# Reading a minibinder interface on an XRE family transcriptional regulator

One arginine stands out on this target, an XRE family transcriptional regulator from Actinomycetes: from its place in a helix, it meets histidine and aspartate side chains on neighboring helices of an 81-residue minibinder. All complexes here are computed models, and all binding outcomes are predictions drawn from them, not measurements.

Target sequence: MGWRKPVTTATGHIDTAAYQRVLGDEIRSLRKQRGWTRKELNKRLQTEISLQTLATYELGTRQCSVVRLVEICHALDVPAHEVLARVHERFFGDTPAGHVTLNLSLVAATDNPRLAPLRRWAAGRLHALPPGASPEVHLDLAALDNMAQLCQLPAADLLRTLRSMTR

Starting binder sequence: NNFSKKEKKEIKKEMEKKIAKKFDLPEEAENTFKIFLAEDKHYELVKKLLAGEGMENFFDHLARASEDPEYLEDFYEDYMN

Structure prediction before any mutation:
Amino acid sequence: MGWRKPVTTATGHIDTAAYQRVLGDEIRSLRKQRGWTRKELNKRLQTEISLQTLATYELGTRQCSVVRLVEICHALDVPAHEVLARVHERFFGDTPAGHVTLNLSLVAATDNPRLAPLRRWAAGRLHALPPGASPEVHLDLAALDNMAQLCQLPAADLLRTLRSMTR
Amino acid sequence: NNFSKKEKKEIKKEMEKKIAKKFDLPEEAENTFKIFLAEDKHYELVKKLLAGEGMENFFDHLARASEDPEYLEDFYEDYMN
């Protein structure tokens, strides 16, 4: 995979070309999940566009306006806000393969009462680390789901909260 | 798909010349193209590209195909169907 994992911002800048590529790839993935060619997706669009234009959206070489994205998502029978949520997760997430990386120090330092079980878990893990070891841990989605249950939060809400802590 | 071994060699050689001249392709593009031609059906596509139009669009897809070779299959479907 040749694209760069996005970072929260040492410089304060978002790599907009990389975001555009992730969005285009998500549109392409949704089309391919349906077994459609670009021609078949194009027939479902409310506004007629060329196959070249649709290709450039999927390649990430053409900016896709919000309204155009809504039209494409409508043709794919998916709400645009759900597509953007997946794009944001891929672009700002630590692991595209469905794993999550947590900073134990940040989690252990939270004063969010909803995260109290996770805070206690993180504090215990942090205390057990050898001196100089990285405070970052890699969790699969099953572990994340278990922690969401302990916090009595939907997994999506837990993930969103954790990501807001690393910005 | 009725291309002889000699015809396939010529088709491959001619397209590889064009790929080598295209300065904004990723370094992996020649190897990606070589893998793409492992399937005999793709020789017909390349022959049509060499004789006609669509080369710039092909290069746009080839540039992304090192990330995911299915970008070239997308191009094939658009161009051939």

That arginine is target R38. It forms a positively charged patch with target R28, R31 and K32, while target L59 offers a nonpolar surface. The binder faces them with helices 4 and 5. Each variant is built on and compared with the reference, the best design so far, which is initially the starting binder.

## 1. R64→W

Can tryptophan stand in for arginine in binder helix 4?

Result: R64→W is predicted to bind far worse. Binder R64 lies against target R21 and L59 and hydrogen-bonds to the L59 backbone. With tryptophan, the binder has no reliable modeled position, perhaps because a rigid ring cannot follow the path of the flexible arginine.

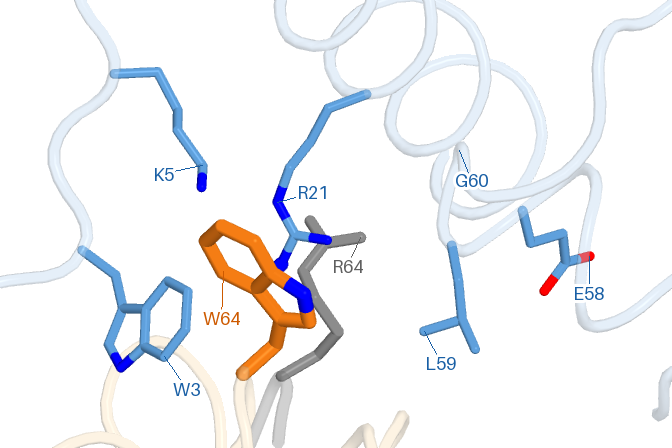
R64→W near target R21, E58 and L59, with the old side chain gray, the new one orange and target residues blue. Only one of the repeated predictions is pictured each time, with dashes for its possible hydrogen bonds; the text goes by what most predictions agree on, which may be fewer bonds.

## 2. Y71→L and D74→A

What happens when two residues in binder helix 5 become smaller and nonpolar?

Result: Predicted affinity is much lower with Y71→L and D74→A. Binder Y71 hydrogen-bonds to target D25 and rests on target R28 and L59, while binder D74 forms salt bridges with target R28, R31, K32 and R38. The variant cannot be placed with confidence. Losing that central negative charge is a plausible cause, but the edits cannot be judged separately.

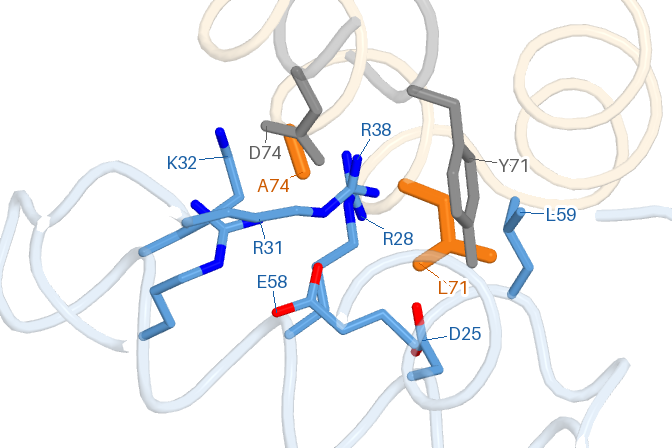
Y71→L and D74→A laid onto the reference pose, near target D25, R28, R38 and L59.

## 3. S66→I

Does it matter if a serine in binder helix 4 becomes isoleucine?

Result: S66→I is predicted to be strongly deleterious. The serine has no lasting contact with the target, and the variant's pose is uncertain, so contacts do not explain the loss. A bulky, branched side chain may disturb the binder's own packing.

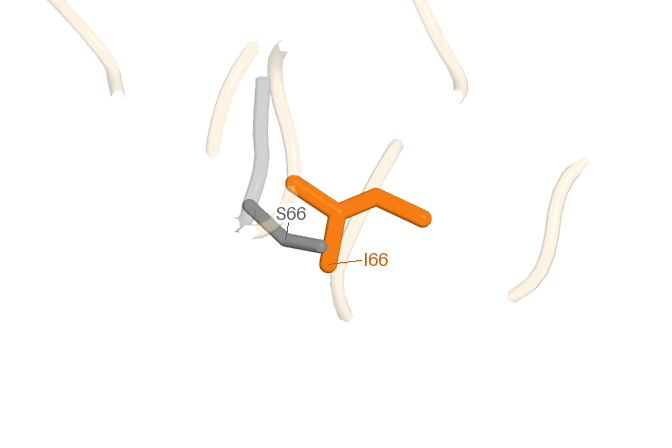
S66→I laid onto the reference pose, with no target residue close enough to draw.

## 4. Y71→F

What if binder position 71 keeps its ring but loses its hydroxyl?

Result: Predicted affinity increases with Y71→F, and this variant becomes the reference. The hydrogen bond to target D25 disappears, but the ring still sits against target R28 and L59. In the new model, binder R64 forms a salt bridge with target D25, so removing the hydroxyl may free that carboxylate for a charged partner.

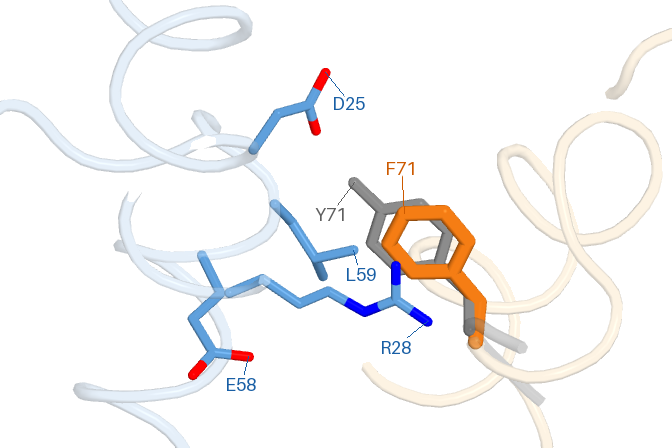
Y71→F beside target D25, R28, E58 and L59.

## 5. R64→E

How does the binder respond to reversing the charge at position 64?

Result: With R64→E, predicted affinity decreases sharply. Binder R64 lies against the like-charged target R21, which makes glutamate look attractive. Yet the arginine also pairs with target D25 and donates a hydrogen bond to the target L59 backbone. Glutamate can do neither and might repel D25, which could explain why no dependable pose emerges.

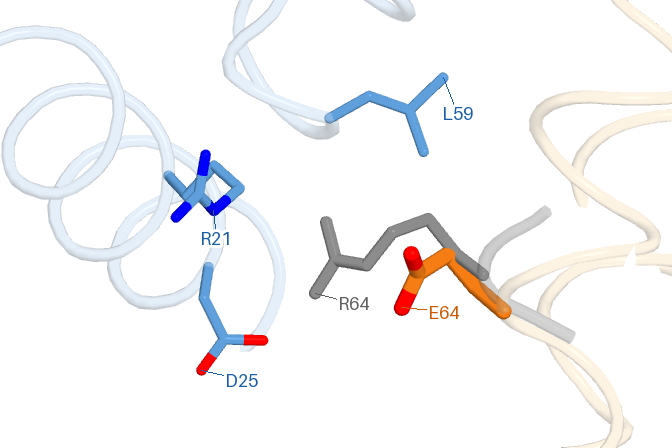
R64→E beside target R21, D25 and L59.

## 6. R64→Q

Would neutral, polar glutamine suit the same binder position?

Result: R64→Q is predicted to bind much worse. Glutamine cannot form the salt bridge to target D25, and the modeled complex is unreliable. Together, the three replacements suggest that arginine's reach and positive charge both matter here.

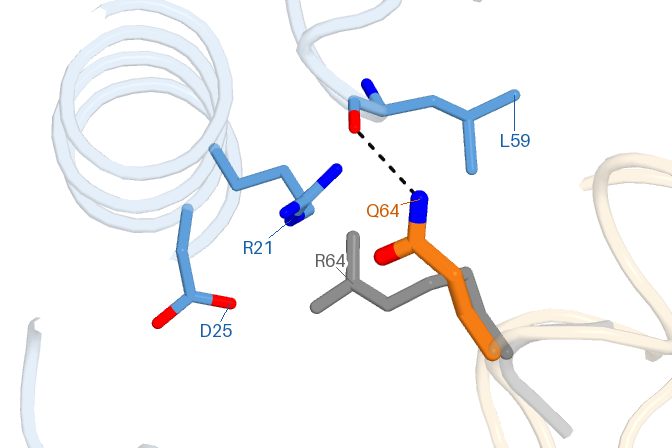
R64→Q with target R21, D25 and L59.

## 7. E67→K and D78→E

What follows from reversing a charge in binder helix 4 while lengthening an acid in helix 5?

Result: E67→K with D78→E gives far lower predicted affinity. In the reference, binder E67 pairs with target R21, and binder D78 lies against target R38 in a salt bridge. The variant's contacts cannot be read reliably. Lysine may repel R21, glutamate may overshoot R38, or both.

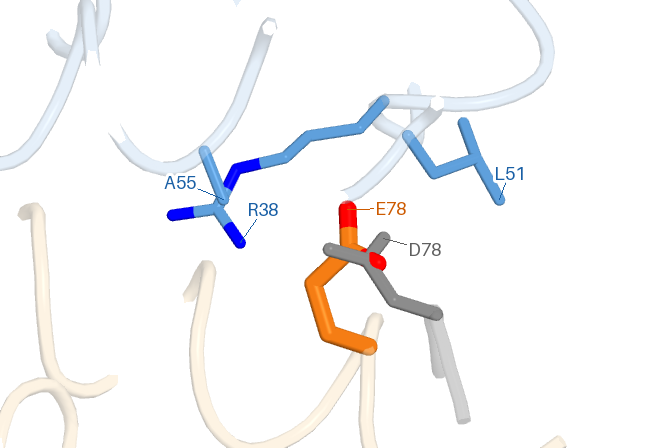
D78→E laid onto the reference pose, near target R38, L51 and A55.

## 8. M15→F and D74→E

How does a ring in binder helix 1 combine with a longer acid at position 74?

Result: M15→F and D74→E are predicted to be highly deleterious together. Binder M15 makes no consistent target contact, whereas D74 sits amid the target's positive patch, close to target E58. No trustworthy pose remains. The extra methylene could misplace the charge, though phenylalanine could also upset the binder's fold.

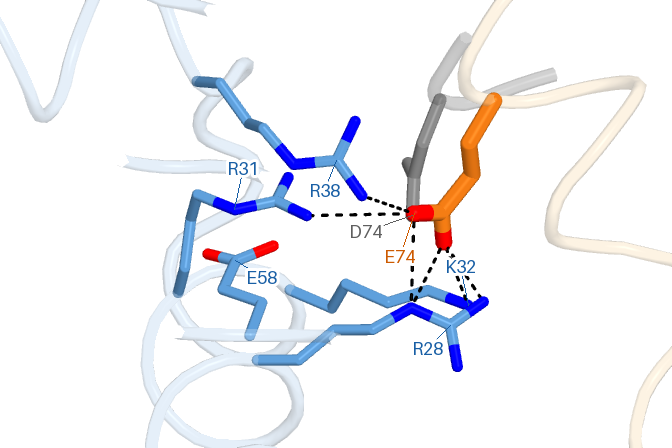
D74→E among target R28, R31, K32, R38 and E58.

## 9. E28→I and D78→Q

What is the effect of removing negative charges from binder helices 2 and 5?

Result: Predicted affinity decreases steeply with E28→I and D78→Q. Binder E28 has no regular partner on the target, but D78 has a salt bridge to target R38 that an amide cannot reproduce. That loss may be why the placement becomes uncertain, although the isoleucine could contribute.

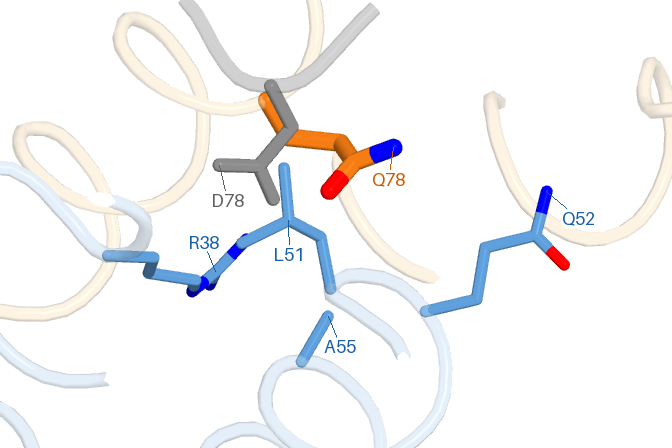
D78→Q laid onto the reference pose, near target R38, L51, Q52 and A55.

## 10. E70→D

Does shortening a glutamate in binder helix 5 change anything?

Result: E70→D is predicted to be neutral, so the reference keeps E70. Glutamate leans on target K32 and forms a salt bridge with it; aspartate bridges to both target K32 and R28. An added salt bridge need not raise predicted affinity.

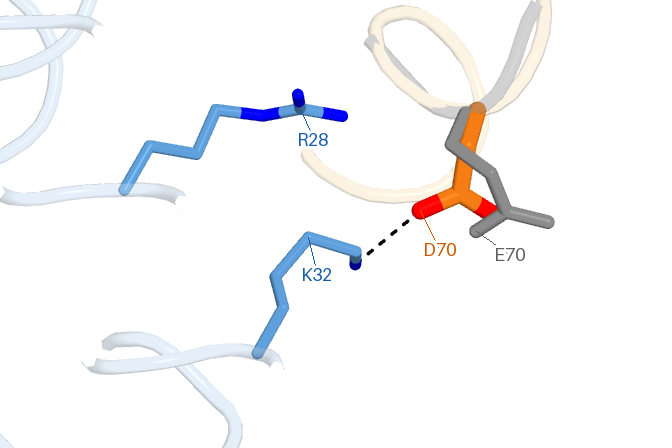
E70→D beside target R28 and K32.

## 11. N57→S and D78→V

How does the binder fare with a serine in helix 4 and a valine in helix 5?

Result: The variant carrying N57→S and D78→V is predicted to bind far worse. Binder N57 only grazes target Q52 in the reference, while binder D78 pairs with target R38. The variant finds no convincing pose. Valine lacks the charge and is poorly suited to helices, but its effect is not isolated here.

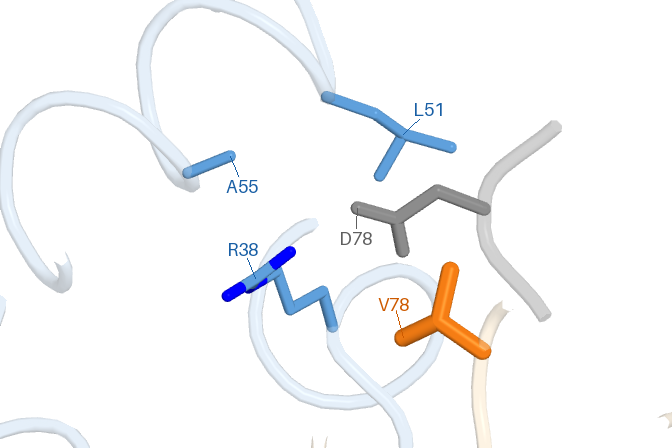
D78→V laid onto the reference pose, near target R38, L51 and A55.

## 12. A20→E and E70→S

What if binder helix 1 gains an acid while helix 5 trades one for serine?

Result: Predicted affinity is higher with A20→E and E70→S, and both enter the reference. Binder position 20 has no persistent target contact before or after. Position 70 gives up target K32 and hydrogen-bonds to target R28 through both backbone and side chain, while binder R64 loses its bond to the target L59 backbone. Serine may let R28 approach more closely, but the credit belongs to the pair.

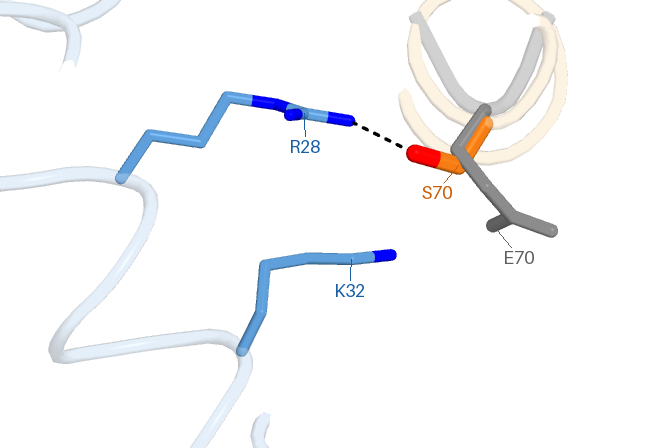
E70→S beside target R28 and K32.

## 13. D78→Y

Can an aromatic ring take the place of the acid at binder position 78?

Result: D78→Y is predicted to be severely deleterious. The aspartate now touches target L51 as well as its salt-bridge partner, target R38. With tyrosine, the binder's placement is unresolved. This single edit suggests a need for a compact acid, which also fits the paired variants carrying glutamate, glutamine and valine.

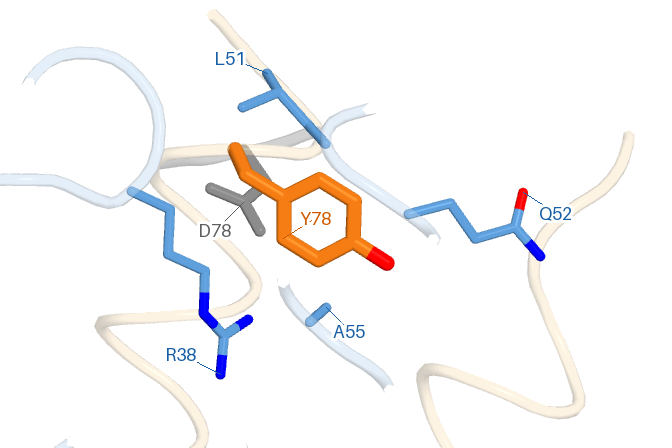
D78→Y near target R38, L51, Q52 and A55.

## 14. A38→G and D60→E

What comes of a glycine in binder helix 2 and a longer acid in helix 4?

Result: A38→G with D60→E is predicted to bind worse, and neither is kept. Binder D60 just brushes target L59, whereas E60 settles against target L59 and T61. Binder position 38 has no stable target contact in either form, and binder S70 loses its backbone hydrogen bond to target R28. Glycine may loosen its helix, or glutamate may nudge the interface.

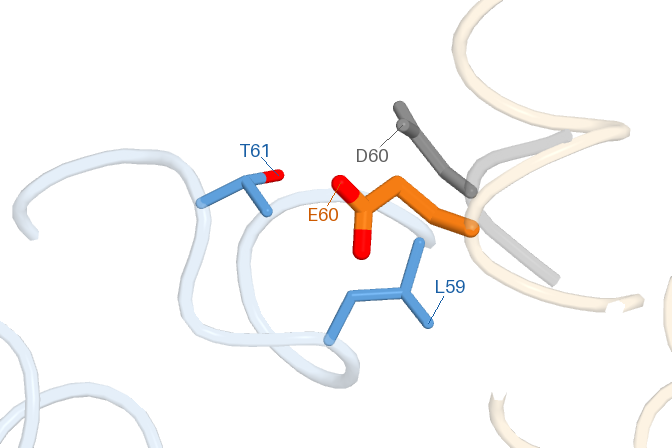
D60→E beside target L59 and T61.

## 15. N57→L

How does a nonpolar leucine compare with asparagine in binder helix 4?

Result: N57→L is predicted to be beneficial and joins the reference. Where asparagine hardly reaches target Q52, leucine fits against target Q52 and A55, and the pose shifts. Its branched hydrocarbon probably suits the alanine methyl and the nonpolar stem of the glutamine.

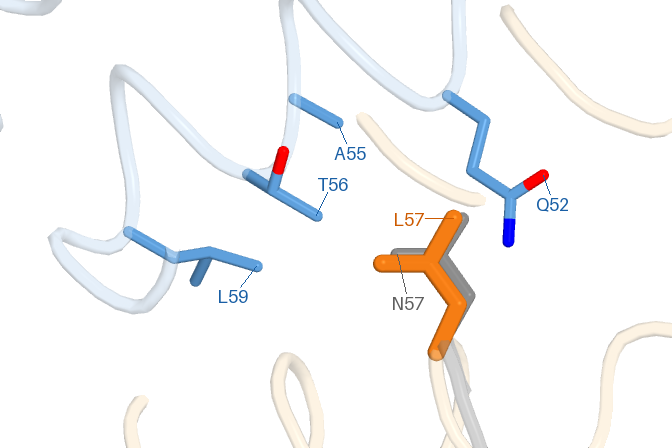
N57→L with the old binder laid onto the new pose, near target Q52, A55, T56 and L59.

## What this target wants

Variant 15 is the best overall. It carries A20→E, N57→L, E70→S and Y71→F, and is predicted to bind far better than the start.

Final binder sequence: NNFSKKEKKEIKKEMEKKIEKKFDLPEEAENTFKIFLAEDKHYELVKKLLAGEGMELFFDHLARASEDPSFLEDFYEDYMN

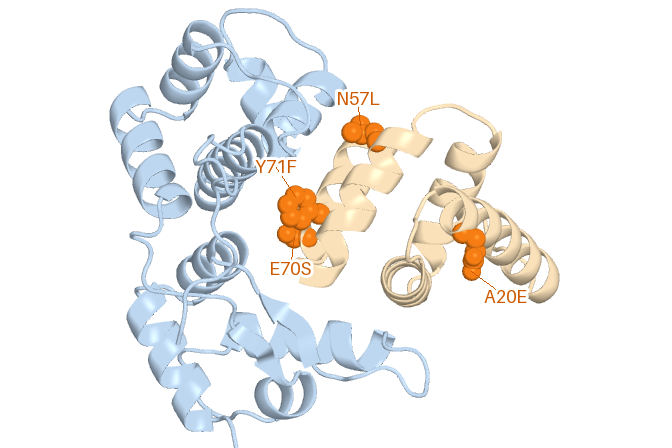
The whole final complex, with the target pale blue, the binder pale orange and side chains that differ from the start as orange spheres.

The predictions favor short acids facing the target's positive patch: binder D78 at target R38, and binder D74 among target R28, R31, K32 and R38, though D74 is edited only in pairs. They also favor arginine at binder position 64, reaching target D25. Binder E67 pairs with target R21, and binder H61 and D68, both unedited, engage target R38 and R28 respectively.

Around these charges, the models prefer nonpolar packing, with binder F71 on target R28 and L59, and binder L57 on target Q52 and A55. Binder position 70 is more permissive, accepting either acid or, alongside E20, serine.

The predictions argue against replacing binder R64, resizing or neutralizing D74 and D78, and placing isoleucine at position 66, even though the serine there has no steady hold on the target.